Antibody Fv variants against an archaeal DUF1805 domain-containing protein

Target sequence (residues cited without a prefix): MAVVTDAGMVGCGAFDVDALEKFGYPAARVKPAGSASSIETVEDLLRGEIKGANRSACERGVAVGMTGREALDRL

Starting Fv (heavy chain H: and light chain L:, each numbered sequentially): VH: QVQLVESGGGVVQPGRSLRLSCAASGFDVDDYEMHWVRQAPGKGLEWVAVIWVGEDLTYYTDSVKGRFTISRDNSKNTLYLQMNTLRAEDTAVYYCARVLLVRTERAHMFMDVWGKGTTVTVSS VL: DIQMTQSPSSLSASVGDRVTITCRASQSINTDLNWYQQKPGKAPKLLIYAASSLQSGVPSRFSGSGSGTDFTLTISSLQPEDFATYYCQQQYRMPLTFGGGTKVEIK

Predicted starting complex, target first:
């Protein structure tokens, strides 16, 4: 599961954000927030915590520790 | 108590190299975004470089790209700035800084801990 | 790059005066704007983060406001220890950028 914007994306933990950096595509991945066990819905992704981001996403202000929503606001 | 202490500054001729160190205590340097910020004599603050959490991704201000390298050594809990091909305009006090992320309604980031600075003078 | 234009570049004021410093971003940075104080020979110190949030240990006479492109730092009653240079800084996008600074001098 992933949410895509005009500039980039946030996906679940399965996404290879480093591979997307080869194309200069801003990408980040989340883990489930708090006690949640998985990313199953868009809301789970928006509430999830960013655990990895590629260089293009970091340049746009995405940081580890943000929520998926906060990261998407930068993309 | 959280603290940053820079060292390695000095007087050097143009074209030479210096390595700055920033020793951290009270926290692990690899758990935070770490930055270098400089201040030329009588001038304002200028952001220089960042090293991000995790993968050692880095970014630089345009005037230092290709000449400066930010890095860290987790075993020594120390941040570095390797400065090659120094120019007169690199003359400044160099600060290291930690960025803290705090969460209220949303994430907010800021430089919460600064070192005291180390002075680099590049002159012929 | 996001340019931060700070004004005035310097000002003189008396103890007890209300001081207002402004900072304008060349594009919207939402509320990702921090204010730092720097005294001569010292490192900068965080005062305000997220445009309006007061850092722990900072006196309540300091306040910040604004969003988007226009931001203000206010000192409600200037004290002798407030003699310093003040910098705004955007935390929205790389490269991070600072305003040019405002030097506050006591008359």

All structures and outcomes here were computed, not measured, and each effect came from comparing predicted interfaces.

1. L:Asp32→Tyr/L:Met94→Ser probably tightened binding relative to the starting design. In CDR-L1, a salt bridge to the target's Arg74 gave way to a ring lying against that residue, and L:Gln91 gained hydrogen bonds to it. In CDR-L3, serine lost methionine's packing against Glu59 but kept the main-chain hydrogen bond, which needs no particular side chain. The pair became the current lead.

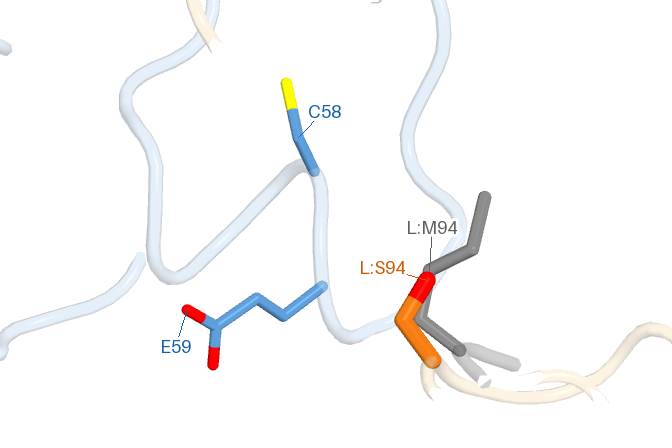
L:Met94→Ser beside the target's Cys58 and Glu59, with the old side chain gray, the new one orange and target residues blue. Throughout, dashed lines are the polar contacts of just the one model drawn; the discussion ignores those that don't recur across predictions.

2. With H:Met109→Lys/L:Tyr32→Trp, the complex was predicted to form more readily. The CDR-H3 methionine had rested against Ala63 and Met66, whereas lysine hydrogen-bonded to the backbone of Gly61, a loop site suited to a long, flexible donor. The broader indole at L:32 covered Asp73 as well as Arg74, although L:Tyr92 lost its backbone hydrogen bond to Arg74. Either mutation could have supplied the gain, and both were carried forward.

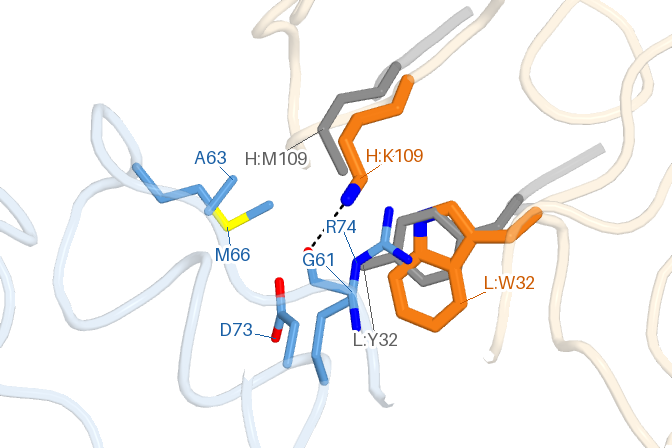
H:Met109→Lys/L:Tyr32→Trp with the target's Gly61, Ala63, Met66, Asp73 and Arg74.

3. Predicted binding strength for the H:Leu101→Arg/H:Arg106→Tyr variant was far lower than for the current lead. No reliable pose emerged, so only the old CDR-H3 contacts offered clues: H:Leu101 had lain against Met66, and H:Arg106 had formed a salt bridge with Asp73. Putting a charge on a greasy patch and removing an ion pair could each have been costly.

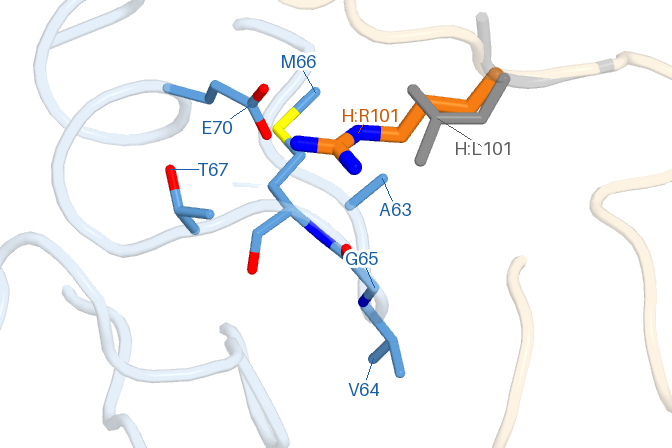
H:Leu101→Arg, overlaid on the earlier design's pose, near the target's Gly65, Met66 and Glu70.

4. For the binder carrying H:Trp52→Leu/H:Val53→Gln, the modelled association was strongly disfavored. In CDR-H2, tryptophan had spanned Cys58 and Glu59 on a target helix, but leucine reached only Cys58. The polar glutamine merely grazed Val64, where valine had made a hydrophobic contact. Both changes appeared to thin the packing.

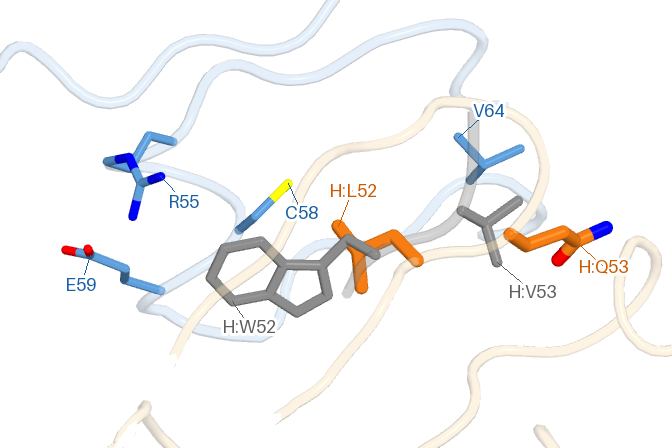
H:Trp52→Leu/H:Val53→Gln with the target's Cys58, Glu59 and Val64.

5. H:Val53→Ile/L:Tyr92→Glu probably left the binder holding the target much less tightly. The pose shifted: isoleucine met Ala63 instead of Val64, H:Thr58 lost its backbone hydrogen bond to Arg55, and H:Leu101 left Met66. L:Tyr92 had only skimmed the target, and glutamate brushed just Glu59. Repulsion between those acids may have contributed, though neither mutation was isolated.

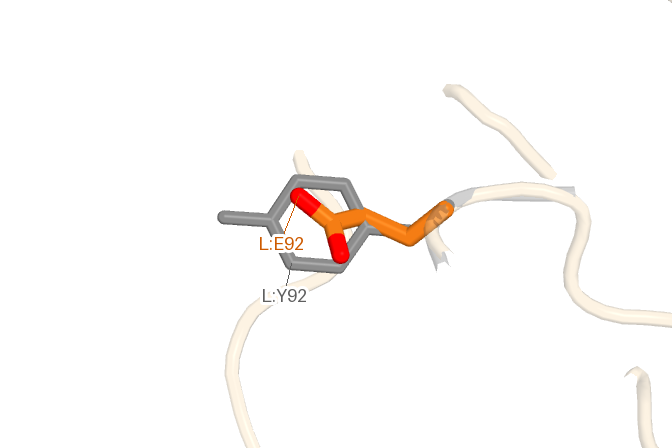
L:Tyr92→Glu, with the old binder overlaid on the new pose and no target residue near enough to draw.

6. After H:Glu55→Arg/H:Arg103→His, the complex was expected to form far less readily. Replacing the CDR-H2 glutamate removed a like-charge approach to Asp18, but the new arginine hardly reached Val64. In CDR-H3, the salt bridge from H:Arg103 to Glu70 disappeared, leaving histidine at the fringe of Asp73 and Arg74. The Fv also moved, giving up contacts with Asn54 and Glu59.

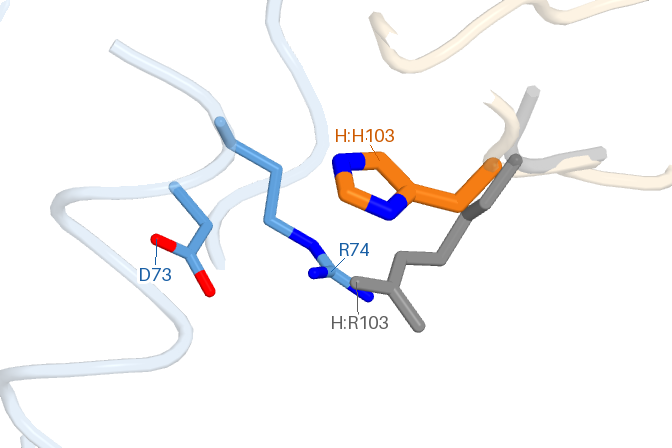
H:Arg103→His near the target's Asp73 and Arg74, with the old binder overlaid on the new pose.

7. Computed binding strength for H:Glu55→Tyr/H:Lys109→Gln fell far below that of the current lead. The variant could not be placed with confidence. Glutamine is shorter than lysine and uncharged, so it may have failed to hold the Gly61 backbone, but the loss of H:Glu55 was an equally possible cause.

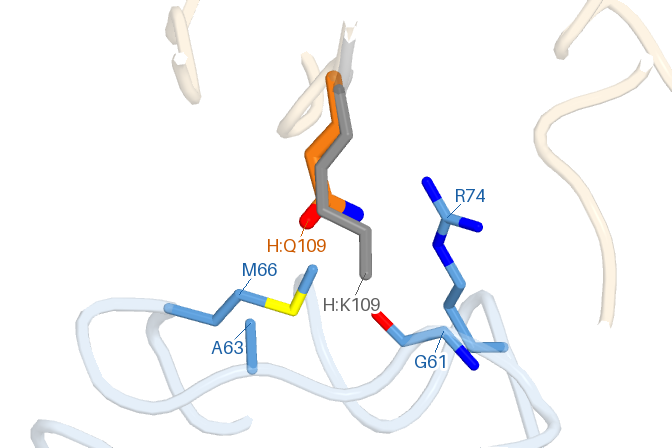
H:Lys109→Gln, overlaid on the earlier design's pose, with the target's Gly61, Ala63, Met66 and Arg74.

8. With H:Glu55→Lys/L:Ser94→Arg, association was predicted to be heavily disfavored. Again no dependable pose was found. L:Ser94 had sat against Glu59, bonded main chain to main chain, and arginine might have been repelled by nearby Arg55 and Arg60. Every replacement of H:Glu55 had now accompanied a large loss, which its proximity to Asp18 did not explain.

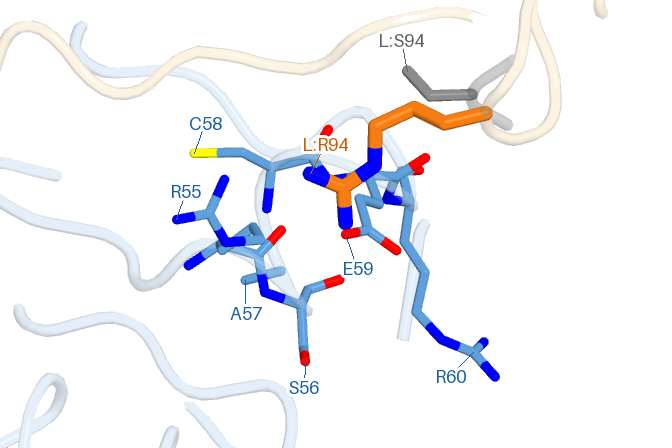
L:Ser94→Arg, overlaid on the earlier design's pose, beside the target's Arg55, Glu59 and Arg60.

9. H:Tyr59→Arg/H:Arg103→His probably made binding tighter. The CDR-H2 arginine preserved tyrosine's packing against the target's Glu59 and added a salt bridge to it. Histidine this time stayed against Glu70, with a hydrogen bond replacing the ion pair, and L:Tyr92 regained its backbone bond to Arg74. This suggested that the loss in variant 6 owed more to H:Glu55→Arg, or to that combination, than to histidine itself. The pair became the current lead.

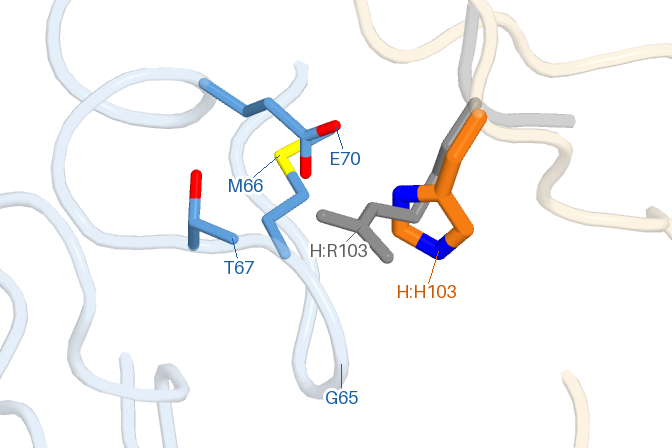
H:Arg103→His with the target's Gly65, Met66, Thr67 and Glu70.

10. Given H:Trp52→Leu/H:Val53→Leu, the complex was predicted to form much less readily. As in variant 4, H:Leu52 kept Cys58 but lost Glu59, and residue H:53 scarcely met Val64. H:Lys109 also let go of Gly61. Since a hydrophobic neighbor did not rescue the design, the missing indole looked the likelier cause.

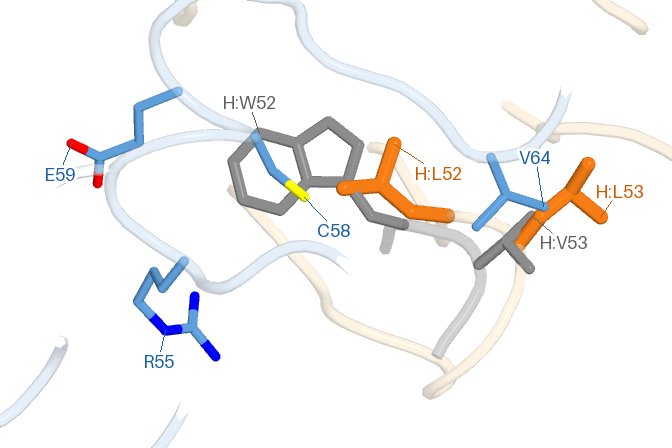
H:Trp52→Leu/H:Val53→Leu with the target's Cys58, Glu59 and Val64.

11. Modelled binding strength for the L:Arg93→Gly/L:Ser94→Leu variant was lower than for the current lead. Leucine retained both the main-chain bond and the packing at Glu59. Glycine removed a like-charge pairing with Arg60, but also the side chain that had leaned against it. That packing may have outweighed the repulsion, or glycine may have loosened CDR-L3.

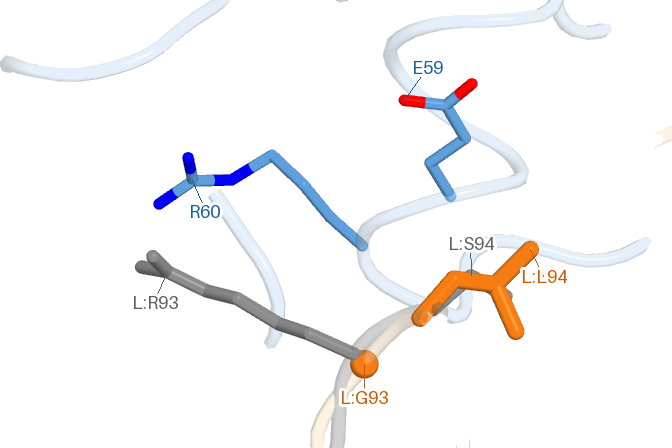
L:Arg93→Gly/L:Ser94→Leu beside the target's Glu59 and Arg60.

12. For the binder carrying H:Ala107→Pro/L:Tyr92→Thr, the computed association was strongly disfavored. Alanine had nestled against Met66 and Glu70, and proline kept only Glu70. H:His103 lost its packing and H:Arg106 its salt bridge to Asp73, as if proline had distorted CDR-H3. Threonine at L:92 also lacked the backbone hydrogen bond to Arg74, so the cause remained uncertain.

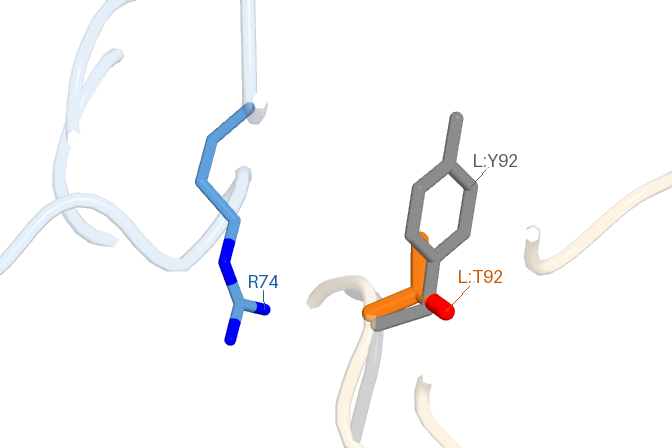
L:Tyr92→Thr near the target's Arg74.

13. H:Val53→Phe/L:Tyr92→Arg probably left binding about as tight as before. Phenylalanine maintained the contact with Val64, so there seemed to be room for a larger hydrophobe. Arginine donated hydrogen bonds to the backbones of Arg60 and Arg74, a gain perhaps offset by bringing its charge close to Arg60. The current lead was retained.

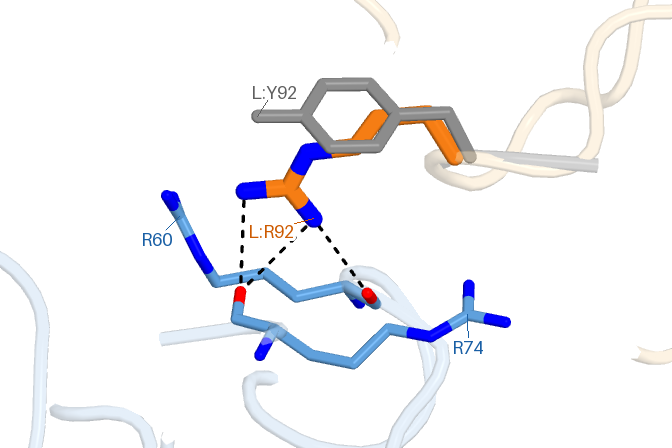
L:Tyr92→Arg with the target's Arg60 and Arg74.

14. With H:Arg59→Tyr/L:Ser94→Met, the complex was expected to form about as readily as the current lead's. Both mutations restored starting residues around Glu59. The salt bridge went, but tyrosine still lay against the glutamate and methionine kept the main-chain bond. The ion pair therefore looked dispensable, unless methionine compensated for it. Neither reversion was kept.

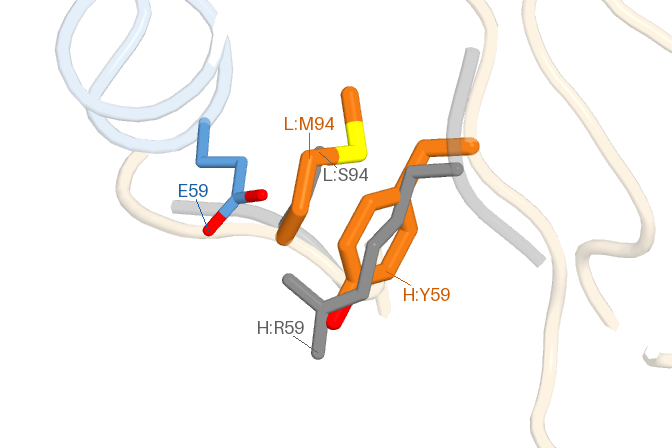
H:Arg59→Tyr/L:Ser94→Met around the target's Glu59.

15. Predicted binding strength for H:Val53→Leu/H:Thr58→Val was roughly level with the current lead, which stayed in place. With H:Trp52 present, leucine sat properly against Val64, strengthening the inference that losing tryptophan had driven the drop in variant 10. Valine at H:58 gave up the backbone hydrogen bond to Arg55 at little apparent cost.

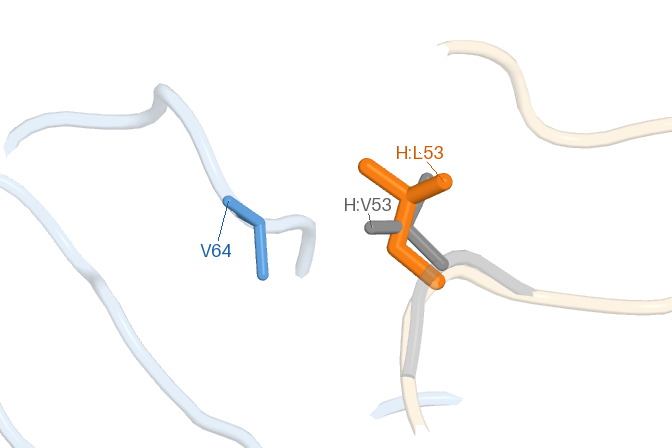
H:Val53→Leu against the target's Val64.

The best design overall was variant 9, with a confidently modelled interface and far stronger predicted binding than the start. It carried H:Tyr59→Arg/H:Arg103→His/H:Met109→Lys/L:Asp32→Trp/L:Met94→Ser.

Final sequence: VH: QVQLVESGGGVVQPGRSLRLSCAASGFDVDDYEMHWVRQAPGKGLEWVAVIWVGEDLTRYTDSVKGRFTISRDNSKNTLYLQMNTLRAEDTAVYYCARVLLVHTERAHKFMDVWGKGTTVTVSS VL: DIQMTQSPSSLSASVGDRVTITCRASQSINTWLNWYQQKPGKAPKLLIYAASSLQSGVPSRFSGSGSGTDFTLTISSLQPEDFATYYCQQQYRSPLTFGGGTKVEIK

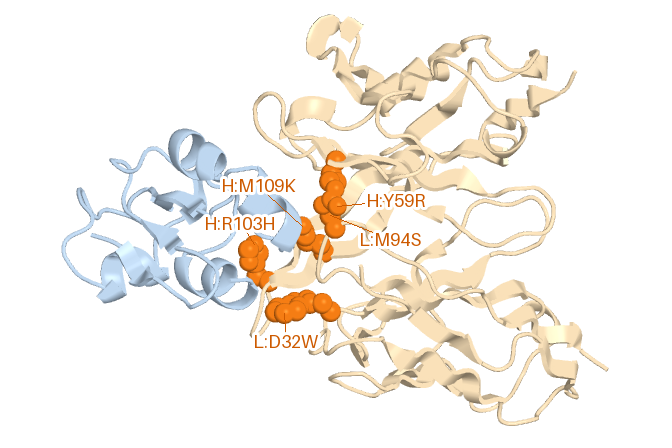
The final complex, with the target pale blue, the binder pale orange and side chains that differ from the start as orange spheres.

For this target, the predictions favored broad aromatic cover on the helices: H:Trp52 across Cys58 and Glu59, and L:Trp32 across Asp73 and Arg74. On the loop from Val64 to Met66 they favored nonpolar side chains, namely valine, leucine or phenylalanine at H:53, leucine at H:101 and alanine at H:107. The preferred polar contacts came from donors, with H:Lys109 at the Gly61 backbone, H:Arg106 at Asp73 and histidine or arginine at H:103 against Glu70. Glu59 accepted arginine or tyrosine at H:59, and serine or methionine at L:94, which bonded through its main chain.

The predictions argued most consistently against shrinking H:Trp52 or replacing H:Glu55. They also counted against arginine at H:101 or L:94, proline at H:107, glutamate or threonine at L:92 and glycine at L:93. Because mutations always came in pairs, these preferences for individual positions remained inferences.